# A helical minibinder for a clostridial metal-dependent transcriptional regulator

A glutamate at the end of a leucine-rich helix is the most distinctive residue of this site, touched by five side chains of the starting design. It belongs to a metal-dependent transcriptional regulator from Clostridia, the target of an 86-residue minibinder. All structures and changes in binding described here are computational predictions, not experimental observations.

Target sequence: MKEETTRLSASLEDYLKEIYLLNLEGQEVRITDIARSLGISKPSVNRAMNTLKELELLEHEHYGKITLTDAGRDTAKNILDTNKIVYRFLTEILDVDEQTALAEADLMEHDISKGTRKKLKKFIKKSTDKKSADKKAK

Starting design: PSPAEERRREAAIQELKRAVRKLVFLAAEELHAATEKEKEEMGEVIFQIALEVAKKEFGEVDEEELRREFEKLWEKLKAQLPYIVQ

Below, target residues are always identified as such, and all others belong to the binder. Binder helix 1 runs from target R36 and S37, past target E18 and L21, to target K84, Y87 and L102. Helix 2 meets target E98 and Q99, while helix 3 covers target L24 and the glutamate, target E25. Each variant is made from and compared with the reference, meaning the best design so far.

## The middle of helix 1 and the edge of helix 3

K22W is expected to reduce affinity sharply. In the starting design, this helix 1 lysine rests against target L102 and forms a salt bridge with target D106. Tryptophan keeps the leucine contact and reaches target N83 and K84, but cannot pair with the aspartate. The added surface apparently fails to make up for the lost charge, or the ring is too bulky here. K22 stays.

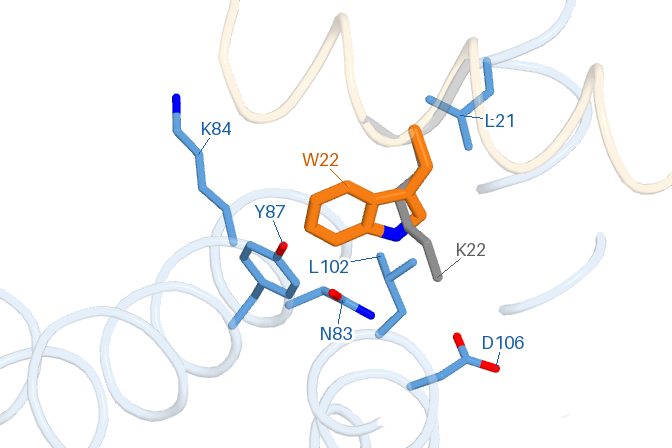
K22W, with the old side chain in gray, the new one in orange, and target residues including N83, K84, L102 and D106 in blue. Only one of the repeated predictions is pictured each time, with dashes for its possible hydrogen bonds; the description keeps to bonds found in a majority of the models.

On helix 3, Q80K is expected to reduce affinity. Glutamine lies against target L24, E25 and G26, where the target helix gives way to a loop. Lysine touches only target E25 and forms no salt bridge with it, so it may bring a charge to the interface without a compensating partner. The starting design remains the reference.

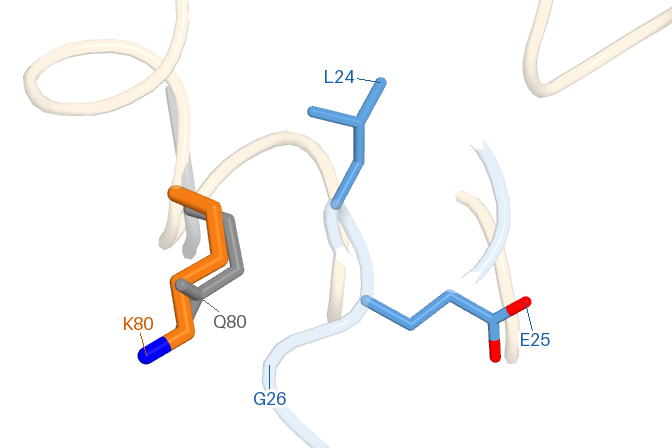
Q80K beside target L24, E25 and G26.

## Helix 2 and its neighbors

Together, L26F, V53I and Q80N are expected to enhance affinity. On helix 1, L26 touches target K84 and Y87; the larger phenylalanine keeps both, adds target N83 and L102, and makes a backbone hydrogen bond with target K84. On helix 2, V53 only grazes target Q99 and L102, whereas isoleucine settles against that glutamine. N80 exchanges the broader contact of Q80 for a hydrogen bond to the backbone of target L24.

Nearby, K76 gains packing against target E25, while K22 eases away from target L102 and F25 from target L21. Fuller hydrophobic packing is a plausible source of the gain, but no single replacement can be credited. All three are carried forward in the new reference.

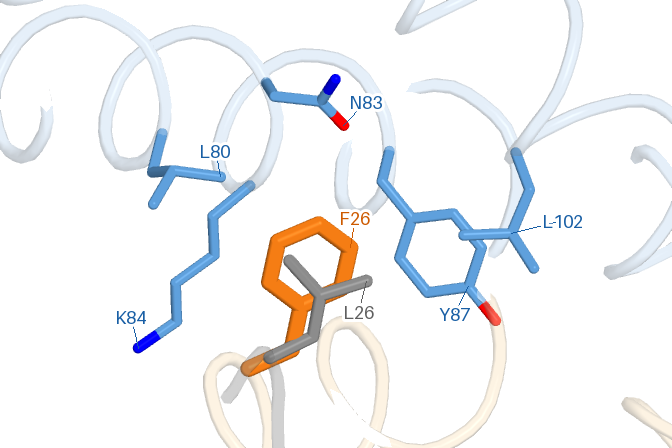
L26F among target L80, N83, K84, Y87 and L102.

V45K, on helix 2, is expected to enhance affinity. Neither valine nor lysine has a lasting contact with the target, so the contacts do not explain the result. An effect on the binder's overall charge or exposed surface is possible. This variant becomes the reference.

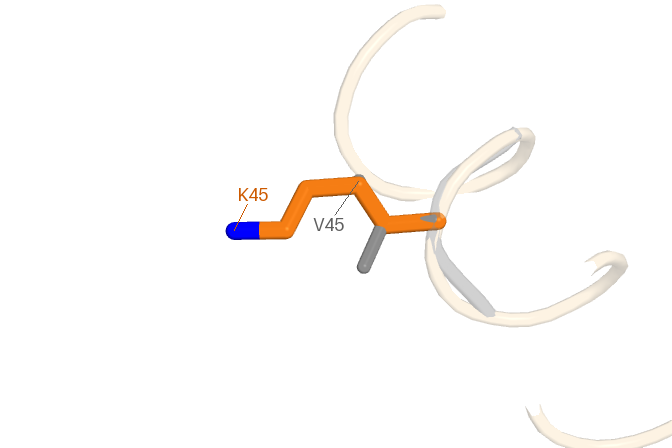
V45K on the binder, with no target residue close enough to be drawn.

With E52S, affinity is expected to stay about the same. Glutamate only brushes target Q99 in the reference, and serine does likewise, while K56 comes to rest on that residue. Position 52 seems to contribute little, and the replacement is not kept.

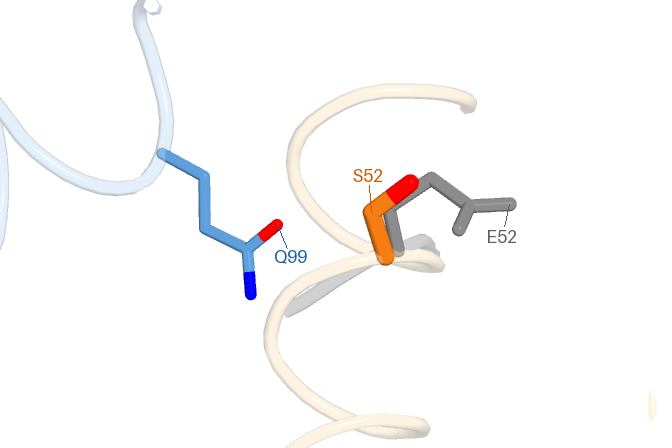
E52S near target Q99.

## Around target L24 and E25

N80Q, which restores the original glutamine, is expected to leave affinity essentially unchanged. The hydrogen bond to the backbone of target L24 gives way to contacts with target E25 and G26, and K76 loses its packing on target E25. The two amides appear interchangeable, suggesting that the earlier triple replacement owes its gain to L26F, V53I or both. The reference keeps N80.

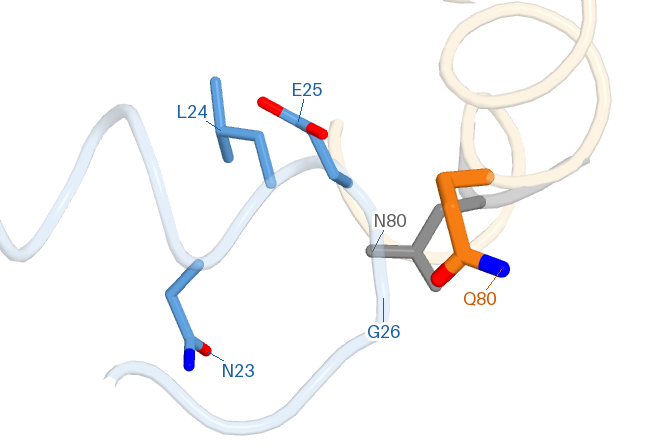
N80Q alongside target N23, L24, E25 and G26.

The combination of E10S, L73P and K76Y is expected to reduce affinity greatly. On helix 1, serine gives up the salt bridge and packing between E10 and target R36. On helix 3, proline retains little of the contact L73 makes with target E25. Tyrosine still leans on target E25, but lacks the lysine's salt bridge to it and hydrogen bond to target Q27.

R18 and R21 gain contacts with target S37, and R21 also packs against target E25. Lost charge pairs and a helix disturbed by proline could each outweigh these gains, but their effects cannot be separated. The variant is set aside.

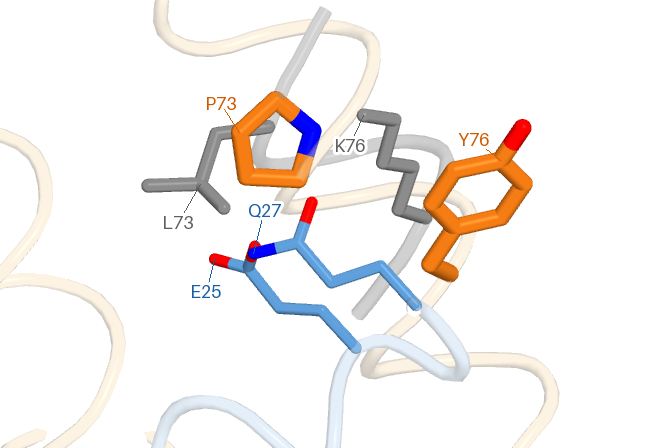
K76Y and L73P facing target E25 and Q27.

R21Y is expected to reduce affinity. From helix 1, arginine lies across target L21 and L22 and forms salt bridges with target E18 and E25. Tyrosine preserves the leucine contacts and both touches and hydrogen-bonds to target E25, but carries no charge. Elsewhere, F25 loses target L24, while L23, K56 and N80 gain contacts. A neutral ring is probably a poorer match for the two glutamates, and R21 is retained.

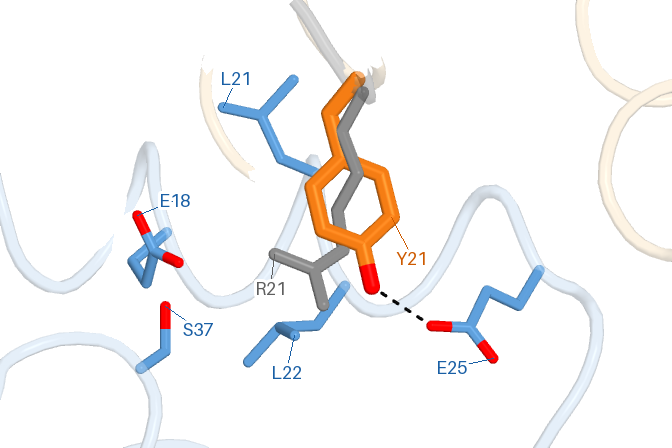
R21Y with target E18, L21, L22, E25 and S37.

## The hydrophobic center and its rim

Little change in affinity is expected from F25Y. This helix 1 phenylalanine sits against target Y20, L24 and L80. Tyrosine holds the same contacts and adds a hydrogen bond to target D81, which may only repay the cost of taking the polar groups out of water. The reference keeps F25.

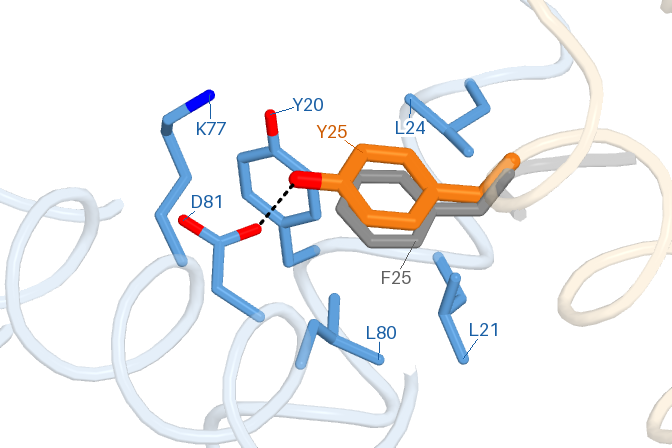
F25Y amid target residues including Y20, L24, L80 and D81.

A variant carrying L23I, F25M and N80D is expected to reduce affinity substantially. Isoleucine maintains the contact of L23 with target L102. Methionine still reaches target L24 and L80, but trades target Y20 for target L21. Aspartate loses the hydrogen bond to the backbone of target L24 and only skims that helix end.

K22 no longer sits close to the like charge of target K17, yet this relief is evidently insufficient. Losing the aromatic ring could be costly, as could placing a negative charge near target E25 and the carbonyls that end the helix. None of the replacements is adopted.

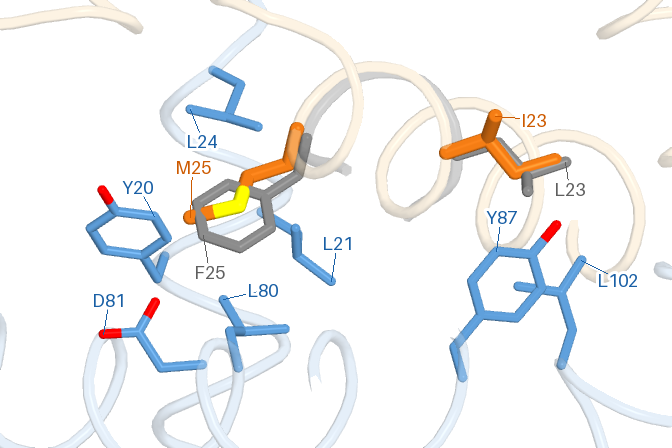
F25M and L23I with target residues including Y20, L21, L24, L80 and L102.

A19K, A27V and E52Q together are expected to have little effect on affinity. On helix 1, neither alanine engages the target; K19 comes just within reach of target L102, and V27 stays out of contact. Q52 loses the faint contact with target Q99, while F25 regains target L21. These positions appear peripheral, and the reference is unchanged.

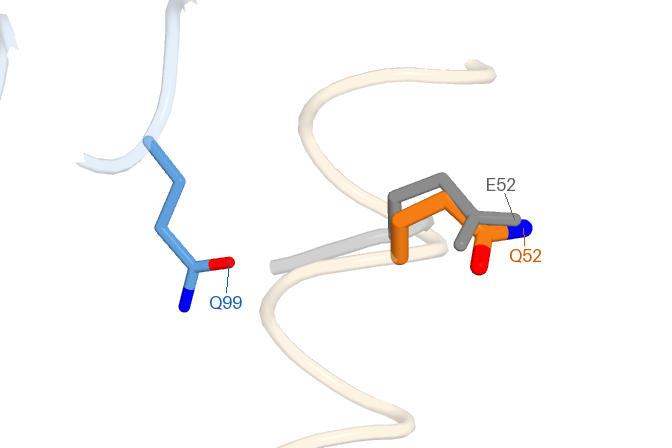
E52Q near target Q99.

For N80M, expected affinity is about level with the reference. Methionine replaces the backbone hydrogen bond with packing against target L24 and G26, and K76 no longer packs against target E25. Nonpolar contact can apparently stand in for the hydrogen bond, making this a third uncharged side chain that suits the position. N80 stays.

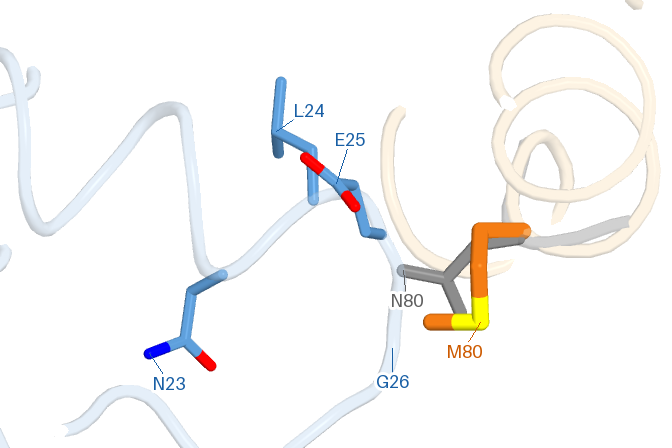
N80M beside target N23, L24, E25 and G26.

Combining L23V, F25V and L73R is expected to reduce affinity severely. In the reference, L23 contacts target L102, F25 contacts target Y20, L24 and L80, and L73 contacts target E25. The variant cannot be placed reliably on the target, so its new contacts are unknown. Valine is shorter than either residue it replaces and less suited to helices, which may contribute, but the cause remains uncertain. The variant is dropped.

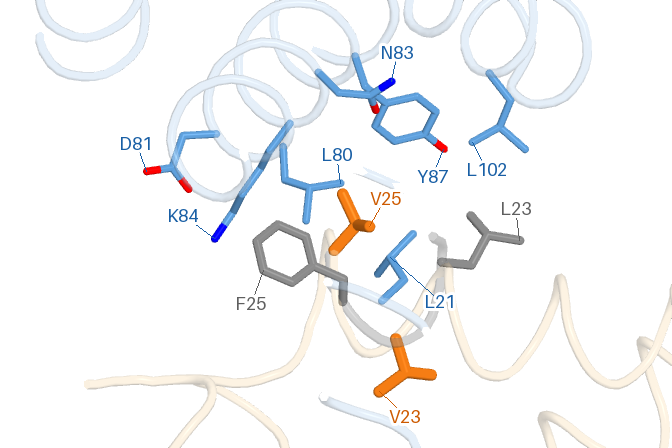
F25V and L23V with target residues including L21, L80, Y87 and L102.

## Helix 1 along target E18 and S37

R21P, L77I and N80L are jointly expected to reduce affinity by a wide margin. Proline touches target L24 but loses the arginine's salt bridges and its contacts with target L21 and L22. On helix 3, L77 rests on target L24 and E25, whereas isoleucine scarcely reaches the former. The new leucine at position 80 meets target L24 without a hydrogen bond.

Farther away, E10 loses its salt bridge to target R36, Q14 leaves target R36 and S37, and I84 gains a backbone hydrogen bond with target K77. Such widespread changes suggest a shifted binder, perhaps because proline distorts helix 1. The reference stands.

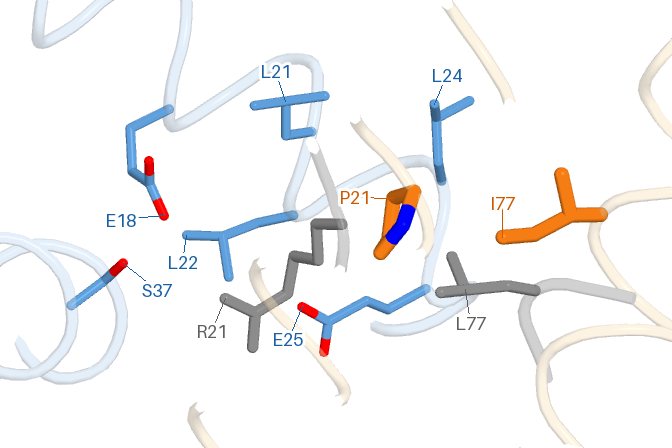
R21P and L77I with target residues including E18, L21, L22, L24 and E25.

R18W is expected to reduce affinity. Arginine lies against target E18 and donates a hydrogen bond to the backbone of target S37. Tryptophan leaves both for target L102, and K22 picks up a contact with target L21. The large ring seems poorly suited to this polar spot, and it is not carried forward.

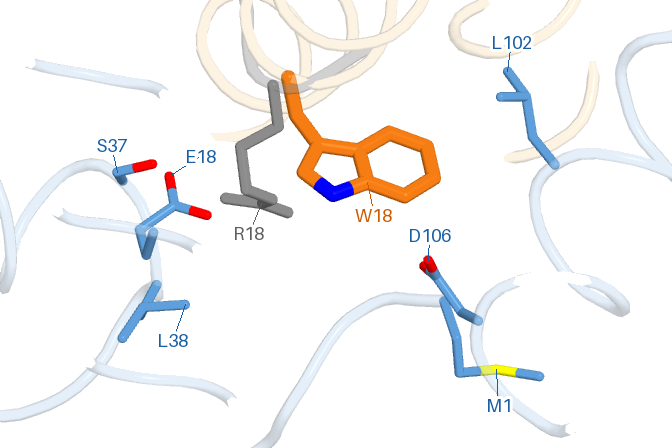
R18W with target residues including E18, S37, L38 and L102.

Affinity is expected to hold roughly steady with Q14V. Valine contacts target R36 and S37 just as glutamine does, so the amide appears dispensable. The salt bridge to target E18 passes from R21 to R18, which gives up its packing there but keeps that glutamate paired. The reference retains Q14.

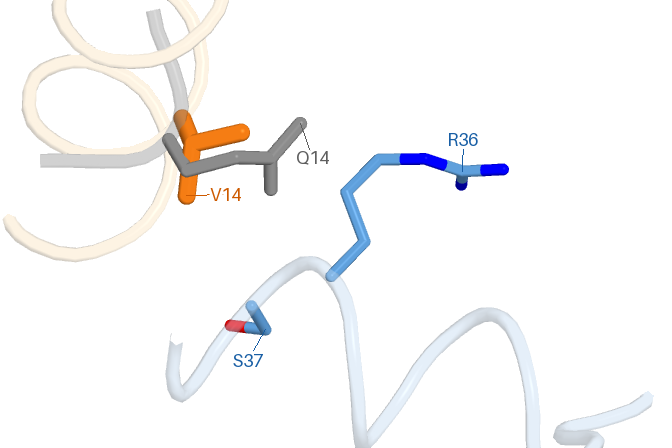
Q14V against target R36 and S37.

R18T is expected to make no appreciable difference to affinity. Threonine gives up the hydrogen bond to the backbone of target S37 and forms one with target E18. K22 gains target L21 and is no longer close to target K17, L23 gains target Y87, and I53 gains target L102. The penalty for tryptophan therefore more likely reflects its bulk or its departure from target E18 than the loss of charge or of the backbone bond. R18 stays.

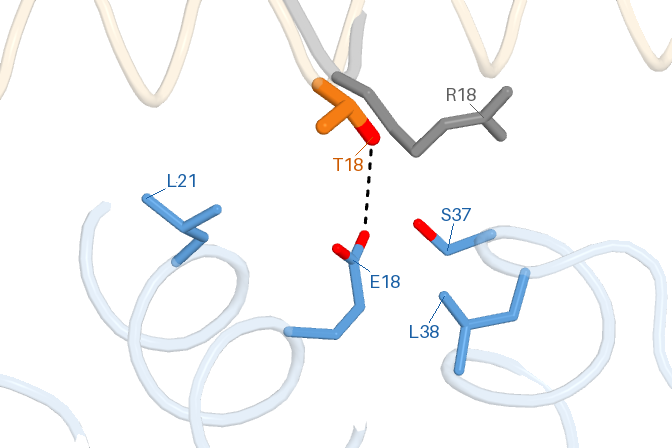
R18T near target E18, L21, S37 and L38.

R21E is expected to reduce affinity strongly. Both salt bridges disappear, and a negative charge now sits close to target E18 and E25. Of the leucine contacts, only target L21 remains. Repulsion added to lost attraction would explain why glutamate fares worse here than neutral tyrosine. The reference keeps R21.

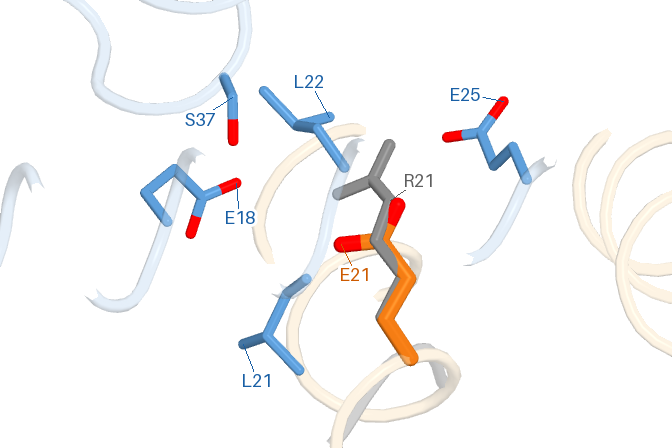
R21E with target E18, L21, L22, E25 and S37.

## The interface as a whole

The best design carries L26F, V45K, V53I and Q80N. Together these replacements are expected to enhance affinity greatly over the starting design, and the interface is modelled with confidence.

Final design: PSPAEERRREAAIQELKRAVRKLVFFAAEELHAATEKEKEEMGEKIFQIALEIAKKEFGEVDEEELRREFEKLWEKLKANLPYIVQ

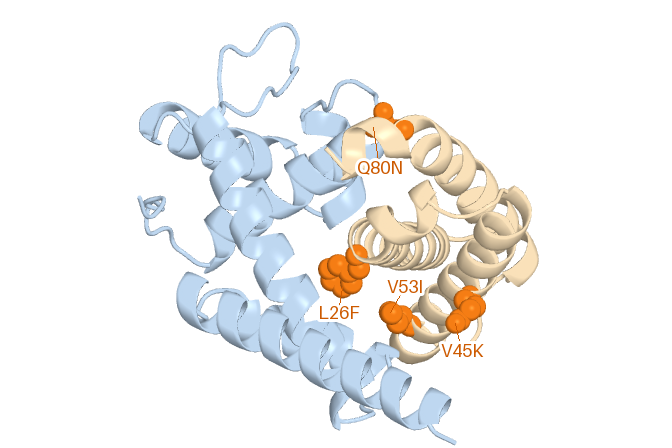
The whole final complex, with the target in pale blue, the binder in pale orange, and side chains that differ from the start as orange spheres.

The predictions favor a binder that sets positive charges against the target's acidic residues and aromatic rings against its hydrophobic surface. The clearest cases are arginine at position 21, spanning target E18 and E25, and lysine at position 22, paired with target D106. Position 25 accepts phenylalanine or tyrosine against target Y20, L24 and L80. Phenylalanine at 26 and isoleucine at 53 are favored, although only tested together, and lysine at 45 helps without a steady contact. Support for keeping E10 against target R36, and L73, K76 and L77 around target E25, comes only from combined replacements.

There is more freedom at the rim: position 14 takes glutamine or valine, 18 arginine or threonine, 52 glutamate or serine, and 80 asparagine, glutamine or methionine. The predictions disfavor removing or, above all, reversing the charge at 21, as well as tryptophan at 18 or 22 and lysine at 80. With less certainty about the individual causes, they also argue against nonaromatic residues at 25, aspartate at 80 and proline within the contacting helices.